Mutating a minibinder against a DUF985 domain protein

The starting design is a 66-residue, four-helix minibinder set against a DUF985 domain-containing protein from Alphaproteobacteria. All structures and binding effects here are computed rather than measured, and may be mistaken.

Target sequence: MTTAQEIVEKLDLAPHPEGGYYRRTYRHEDGVSGRAFASSIYYLIEQKSFALWHRVDADELWFWHAGAPAVIETGADTKADETHTMSMDLAAGHKPQLVIHGNTWQRIRSTGDWTLFSSVVSPEFTFETLDLHIEGRPADT

Starting binder: REVTEEDRRRAEEKMRENGFDLEAMMRKYSLAELLEVFGRQLEQNAESDLLAAIYSLVLRAKVEER

The two are predicted to dock like this:
């Protein structure tokens, strides 16, 4: 049985400020005004992990790879307007790919021991364009 | 368990490889908020040397702020 810690080790993942673990696997060499056209990561989250509400000013594509189904909540604010369940269980209405358009708040959780994704952000993800909802911080900043 | 300077250096290298930008985060969040974020993660992964080193880097920055 593959454990989350084995995946962290095998894929050389690091903690992400929003929760879970990641490693950047790709950054396009070209871009506009110093921001690359795209970047991608592995992303691993466990059921015991927390994940903060967050948004970026760019489109983000999530790709479910393995593990438990995951739940991604999205909203215009830091509350769930929509809920998306990701896995390969197509009969249950789950989907292995999800597009989240720029400036949409999102929060992710695993429904089991762990879930492994890839994520692509275009234009590239940067920590300068990331908004994290930290408790007590106004959501409109 | 104590965080060494080697642990901090290793953590900085790994986070830099992943595009982590502490200065960008510090422009948007207080160091107290960043300690809360990384402290919560460390609480859930208490045996993570990397998280401990990251937390230590943020704590050092907060001490040096004043």
């Amino acid at each position: 049985m593959t454990t989350a810690q084995e995946i962290v080790e095998k894929l050389d993942l690091a903690p992400h400020p929003e929760g879970g673990y990641y490693r950047r696997t790709y950054r396009h060499e070209d871009g506009v005004s110093g921001r690359a056209f795209a970047s991608s990561i592995y992303y691993l989250i466990e059921q015991k992990s927390f994940a903060l509400w967050h948004r970026v000013d760019a489109d983000e594509l999530w790709f479910w790879h393995a593990g438990a189904p995951a739940v991604i909540e999205t909203g215009a604010d830091t509350k769930a307007d929509e809920t998306h369940t990701m896995s390969m269980d197509l009969a249950a209405g789950h989907k292995p790919q999800l597009v989240i358009h720029g400036n949409t708040w999102q929060r992710i959780r695993s429904t089991g021991d762990w879930t492994l994704f890839s994520s692509v952000v275009s234009p590239e993800f940067t920590f300068e364009t990331l908004d994290l909802h930290i408790e007590g911080r106004p959501a409109d900043t | 368990r104590e965080v060494t300077e080697e642990d901090r250096r290793r953590a900085e290298e790994k986070m830099r490889e992943n595009g982590f930008d502490l200065e960008a985060m510090m422009r948007k969040y207080s160091l107290a908020e960043l300690l809360e974020v990384f402290g919560r993660q460390l609480e859930q992964n208490a045996e993570s040397d990397l998280l401990a080193a990251i937390y230590s880097l943020v704590l050092r920055a907060k001490v040096e702020e004043r």

Binder helix 1 lies by target Asp12 and the strand from Tyr22 to Arg24. Helices 2 and 3 cover target Pro17, Phe127 and Ile134, with salt bridges at the rim, and helix 4 rests on target Pro15. Each variant mutates the template, meaning the best binder so far.

1. The first variant carries E17R, N18T and L50M. In helix 1, Glu17 grazes target Arg24, while Asn18 hydrogen-bonds to target Tyr22 and Arg24. Leu50 in helix 4 covers target Ala14 and Pro15. The set is predicted to be advantageous and becomes the template. Arg17 forms a salt bridge with target Asp12, Thr18 pairs backbone to backbone with target Arg24, and Met50 keeps leucine's contacts. The backbones of binder Gly19 and Phe20 now bond to target Tyr22. Better pairing along this strand may help, though no mutation is isolated.

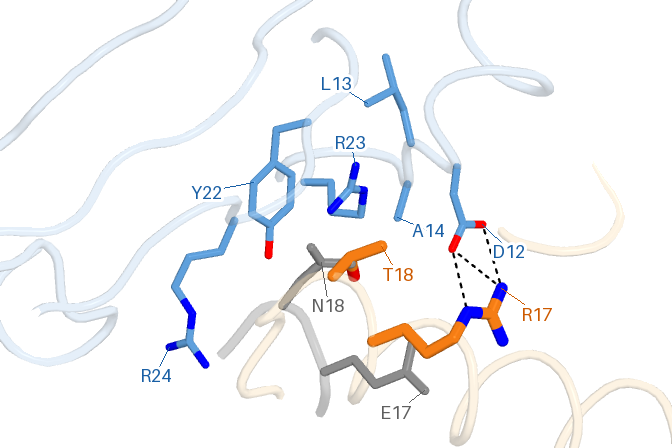
N18T and E17R near target Asp12, Ala14 and Tyr22 to Arg24, with old side chains gray, new ones orange and target residues blue. Throughout, dashed lines are the polar contacts of just the one model drawn; the text follows the consensus of the predictions, so the two can differ.

2. M25L changes a helix 2 methionine lying against target Pro17 and Phe127. It is expected to enhance affinity greatly and is carried forward. Leucine touches the same residues, and some contacts elsewhere disappear, so contacts alone do not explain the gain. A less flexible side chain may cost less to order on this hydrophobic patch.

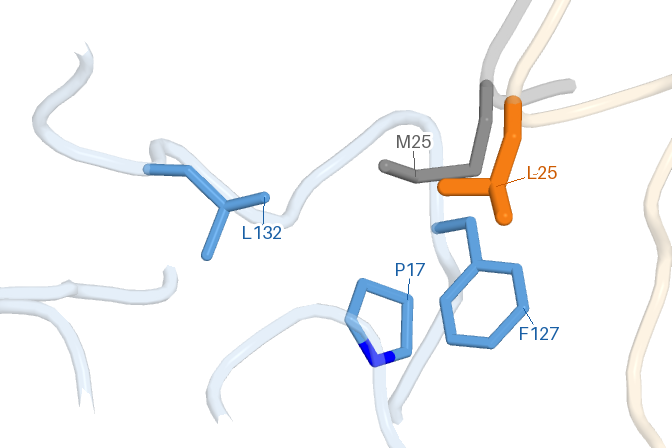
M25L with target Pro17, Phe127 and Leu132.

3. K14L replaces a helix 1 lysine that pairs with target Asp12 and hydrogen-bonds to the backbone of target Leu13. The variant comes out far behind in the prediction. Leucine touches target Asp12 to Ala14 but can make neither polar bond, a likely cause. Binder Lys28 also loses its links to target Arg137 and Asp140.

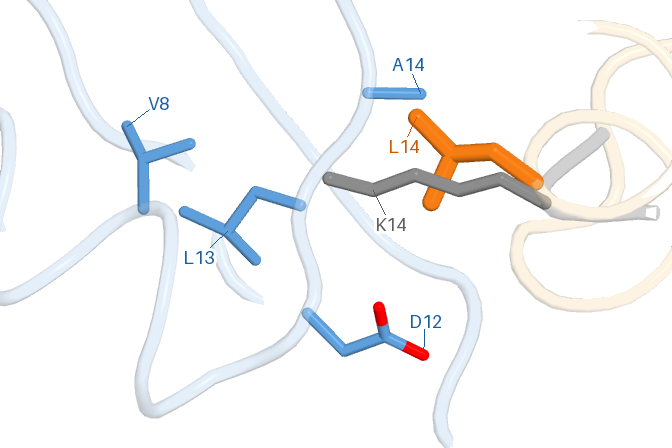
K14L with target Asp12, Leu13 and Ala14.

4. E33D shortens a helix 3 glutamate that touches target Ile134 and forms a salt bridge with target Arg137. This is predicted to weaken binding. Asp33 keeps the isoleucine contact but loses the bridge, and binder Lys28 and Tyr29 also let go of that arginine. The charge is unchanged, so reach probably matters.

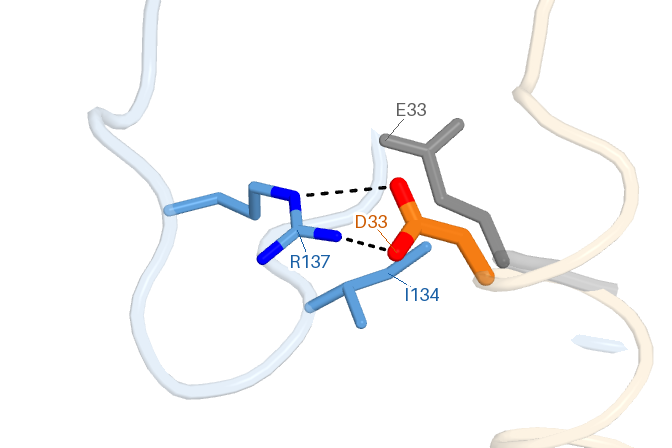
E33D beside target Ile134 and Arg137.

5. T18W, V37I and R40Y come together. Thr18 sits against target Ala14 and Arg23. In helix 3, Val37 touches target Pro17 and Ile134, and Arg40 touches target Phe50. The combination is predicted to be severely damaging. No reliable bound arrangement emerges, leaving no contacts to read. Tryptophan might crowd the backbone pairing with target Arg24.

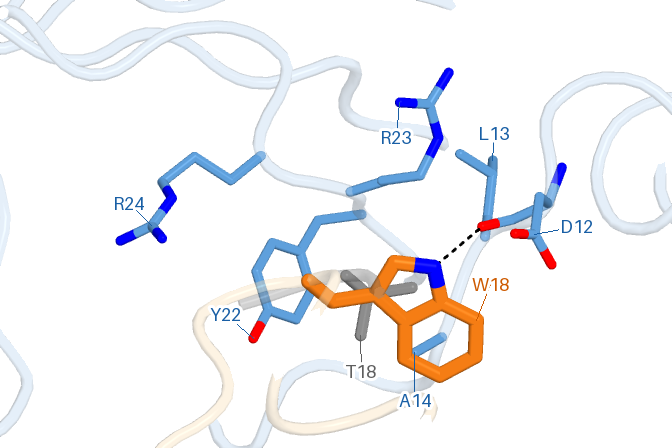
T18W near target Ala14, Tyr22, Arg23 and Arg24.

6. Next are E36D, V37F and I54H. Glu36 only brushes target Ile134, Val37 meets target Pro17 and Ile134, and Ile54 in helix 4 rests on target Pro15. The set is expected to reduce affinity sharply. Asp36 makes no lasting contact, His54 stays on its proline, and Phe37 additionally reaches target Leu52 and Leu132. Binder Tyr29 and Gln41 lose hydrogen bonds to the target backbone, suggesting that the ring displaces its neighbours, although the more polar His54 could also contribute.

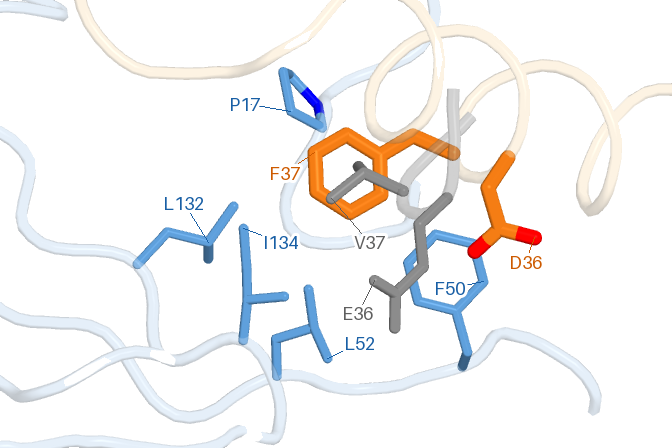
V37F and E36D with target Pro17, Leu52, Leu132 and Ile134.

7. This variant combines K14F, G19E and Y29W. Lys14 pairs with target Asp12. In the binder's loops, Gly19 bonds to target Tyr22, and Tyr29 bonds to the backbone of target Leu130 and Leu132. The prediction puts it far behind, and the binder finds no dependable placement. Losing the lysine charge, the glycine flexibility or the tyrosine hydroxyl could each be responsible.

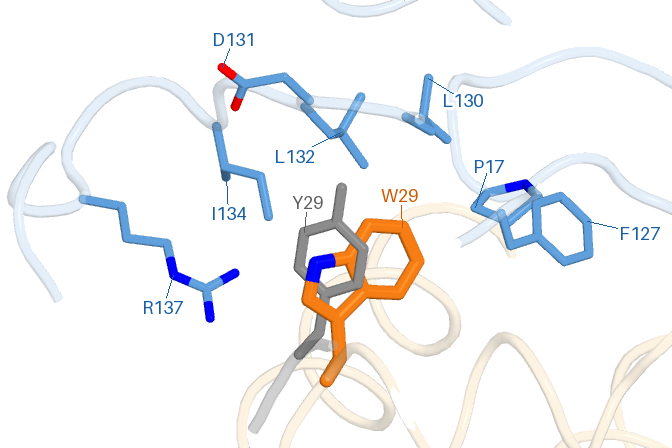
Y29W among target Leu130, Leu132, Ile134 and Arg137.

8. L51Y alters a helix 4 leucine resting on target Pro15. It is predicted to weaken binding greatly. Tyr51 keeps that contact, touches target Tyr21 and bonds to the backbone of target Gly20. However, binder Asn45 loses its hydrogen bond to target Tyr21, and binder Phe20 leaves target Phe127. The larger ring seems to gain its contacts at the expense of better ones.

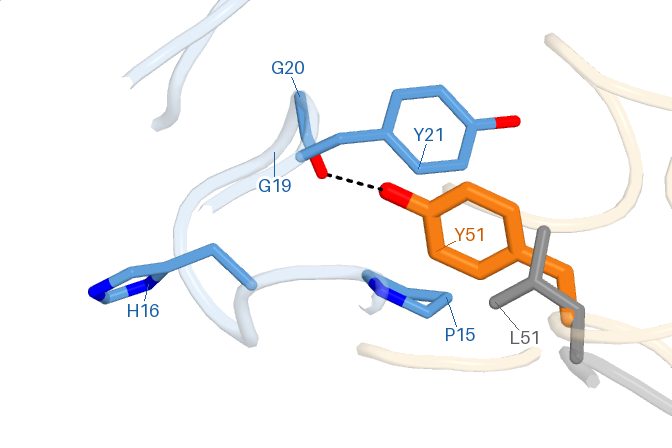
L51Y with target Pro15, Gly20 and Tyr21.

9. F20M, L25E and Y29F change helix 2 and its flanking loops. Phe20 and Leu25 both touch target Phe127, while Tyr29 lies along target Leu132, Ile134 and Arg137. The trio is predicted to be highly damaging, and the complex cannot be modelled with confidence. A charge on the hydrophobic patch and a missing tyrosine hydroxyl are plausible causes, but cannot be separated.

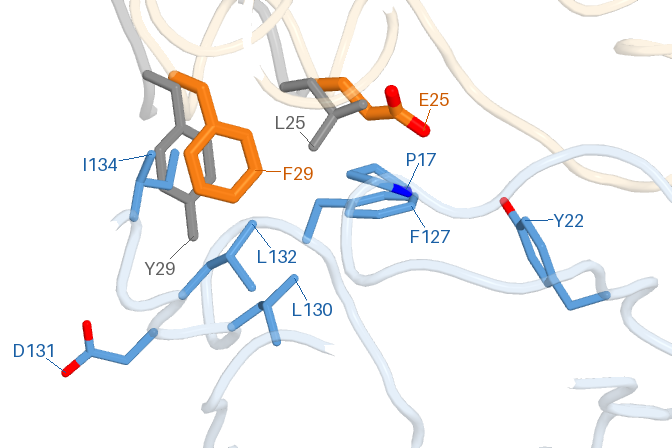
Y29F and L25E with target Pro17, Phe127, Leu130 and Leu132.

10. F20Y, E36T and V37Y are made together. Phe20 contacts target Tyr22 and Phe127, Glu36 skims target Ile134, and Val37 touches target Pro17 and Ile134. A large reduction in affinity is expected. Tyr20 keeps its partners and adds target Pro17, while Thr36 has no stable contact. Tyr37 bonds to that proline's backbone and trades target Ile134 for Phe50 and Leu52. As in variant 6, an aromatic ring may be too bulky here, though neither variant tests it alone.

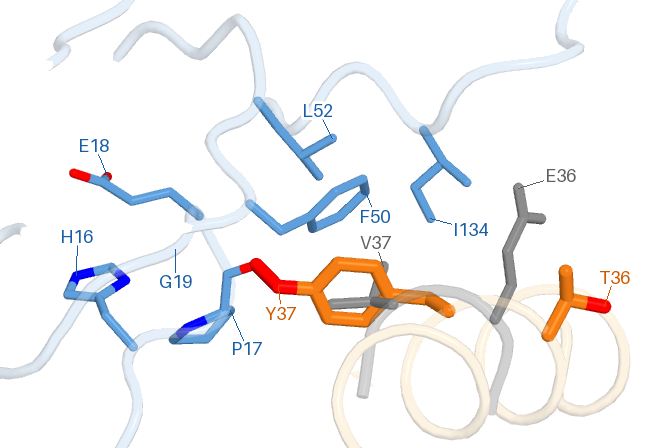
V37Y and E36T with target Pro17, Phe50, Leu52 and Ile134.

11. R40A trims the helix 3 arginine that leans on target Phe50. It is predicted to be tolerated, with essentially no change, and the template stays as it is. Alanine still touches the ring, now joined by binder Gln41, so the long charged side chain appears dispensable.

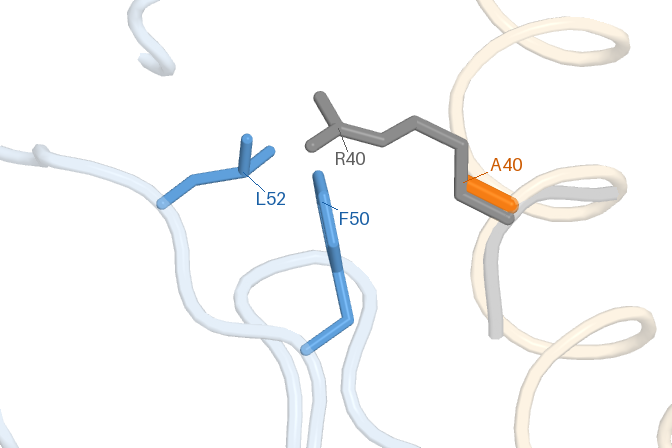
R40A beside target Phe50 and Leu52.

12. E12R and A46P are combined with R40A. Glu12 in helix 1 and Ala46 in the loop before helix 4 have no persistent target contact, while Arg40 touches target Phe50. The variant comes out ahead in the prediction and becomes the template. Ala40 keeps its contact, and Arg12 and Pro46 stay off the target, so contacts do not explain the gain. Since R40A alone is neutral, a stiffer loop or altered overall charge may be involved.

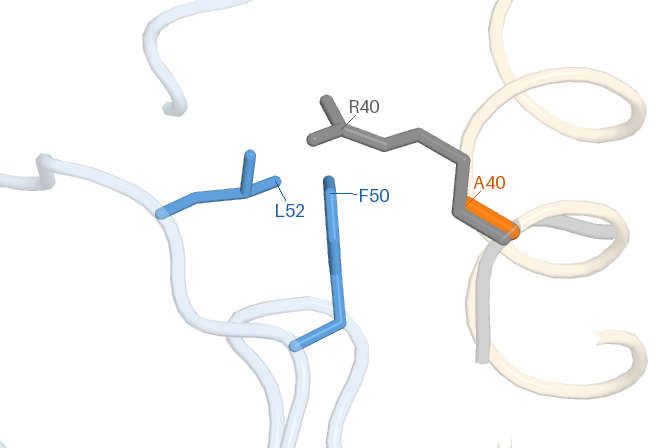
R40A, one mutation of this variant, with target Phe50 and Leu52.

13. A24L enlarges a helix 2 alanine at the fringe of target Phe127 and Glu128. The mutation is expected to reduce affinity. Leu24 settles against that glutamate, which loses its salt bridge to binder Arg27. Exchanging a charge pair for a nonpolar contact with an acid is probably a poor trade.

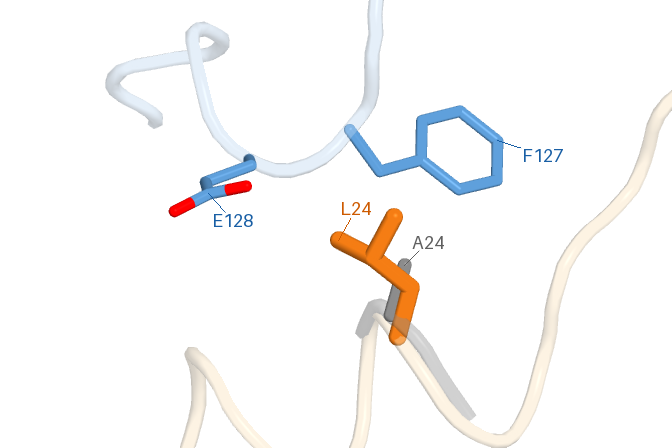
A24L beside target Phe127 and Glu128.

14. This variant carries T18E, G19L and K28W. Thr18 and Gly19 bond through their backbones to target Arg24 and Tyr22. Lys28 in helix 2 hydrogen-bonds to target Glu128, Leu130 and Arg137 and pairs with target Asp140. Binding is predicted to weaken drastically, and no trustworthy complex results. Disturbing both polar anchors at once may be the cause.

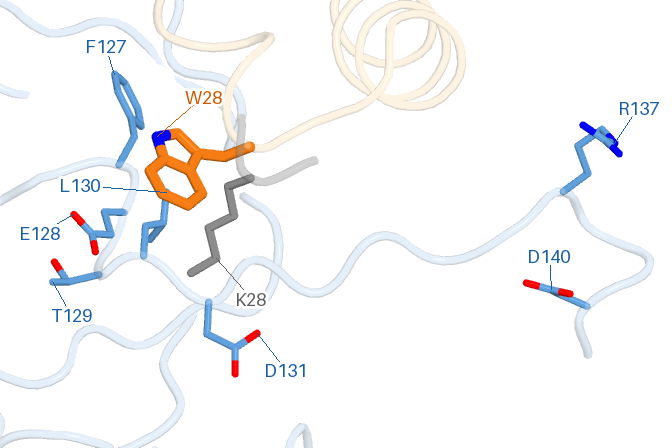
K28W among target Glu128, Leu130, Arg137 and Asp140.

15. E33R reverses the charge of the glutamate paired with target Arg137. It falls far behind in the prediction. Arg33 still touches target Ile134, but the bridge is gone, as are the links from binder Lys28 to target Arg137 and Asp140. Together with variant 4, this suggests that the site needs both negative charge and sufficient length.

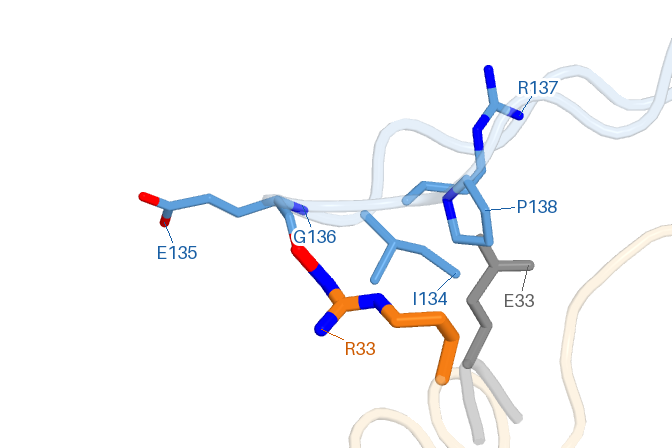
E33R with target Ile134 to Pro138.

16. L25M, A40E and Q44E are introduced together. Leu25 covers target Pro17 and Phe127, Ala40 touches target Phe50, and Gln44 in helix 3 meets target Ser49 and Phe50. The set is predicted to be strongly damaging. Each new residue keeps its predecessor's partners, so contacts say little. Undoing the gain of variant 2 probably contributes, and the added acids may too.

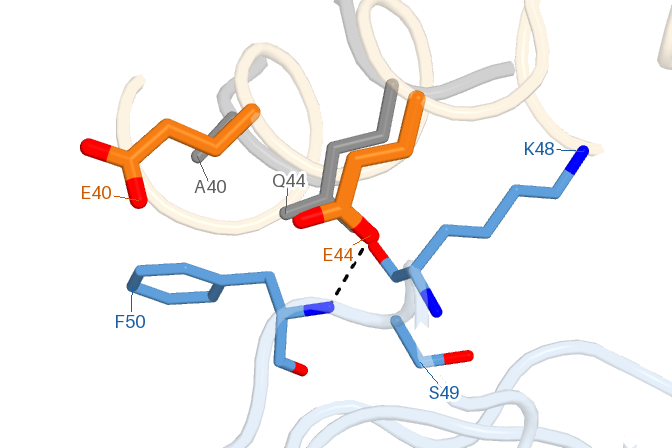
Q44E and A40E with target Lys48, Ser49 and Phe50.

The best design is variant 12, which carries E12R, E17R, N18T, M25L, R40A, A46P and L50M. It comes out far ahead of the start in the prediction, with a confidently modelled interface.

Final binder: REVTEEDRRRAREKMRRTGFDLEALMRKYSLAELLEVFGAQLEQNPESDMLAAIYSLVLRAKVEER

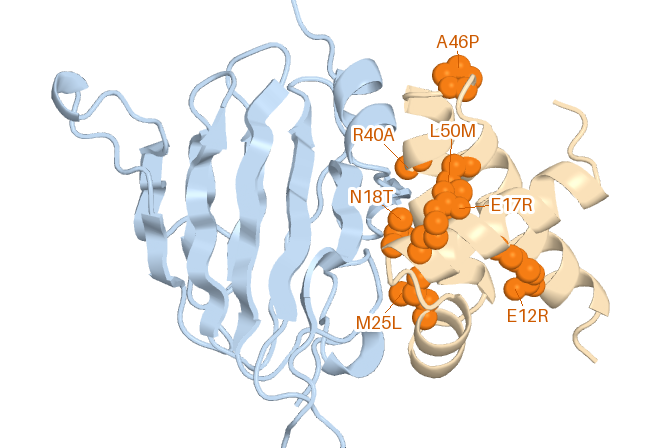
The whole final complex, with the target pale blue, the binder pale orange and side chains that differ from the start as orange spheres.

The predictions favor a hydrophobic centre held in place by polar anchors. Binder Phe20, Leu25, Val37 and Phe38 cover target Pro17, Phe127 and Ile134, with leucine clearly preferred to methionine at position 25. Binder Met50, Leu51 and Ile54 cover target Pro15, and alanine suffices at position 40.

Around this centre, the favored binder sets positive Lys14 and Arg17 against target Asp12, and a full-length Glu33 against target Arg137. It keeps the backbone bonds from Thr18, Gly19 and Phe20 to the target strand, along with the polar bonds of its own Arg27, Lys28, Tyr29, Gln41 and Asn45.

Single mutations argue against leucine at binder positions 14 and 24, a shorter or positive residue at 33, and tyrosine at 51. Combined mutations argue less certainly against aromatics at 37, charge at 25, and replacing Thr18, Gly19, Lys28 or Tyr29. In these predictions, extra contacts from a larger side chain do not make up for the polar bonds lost around it.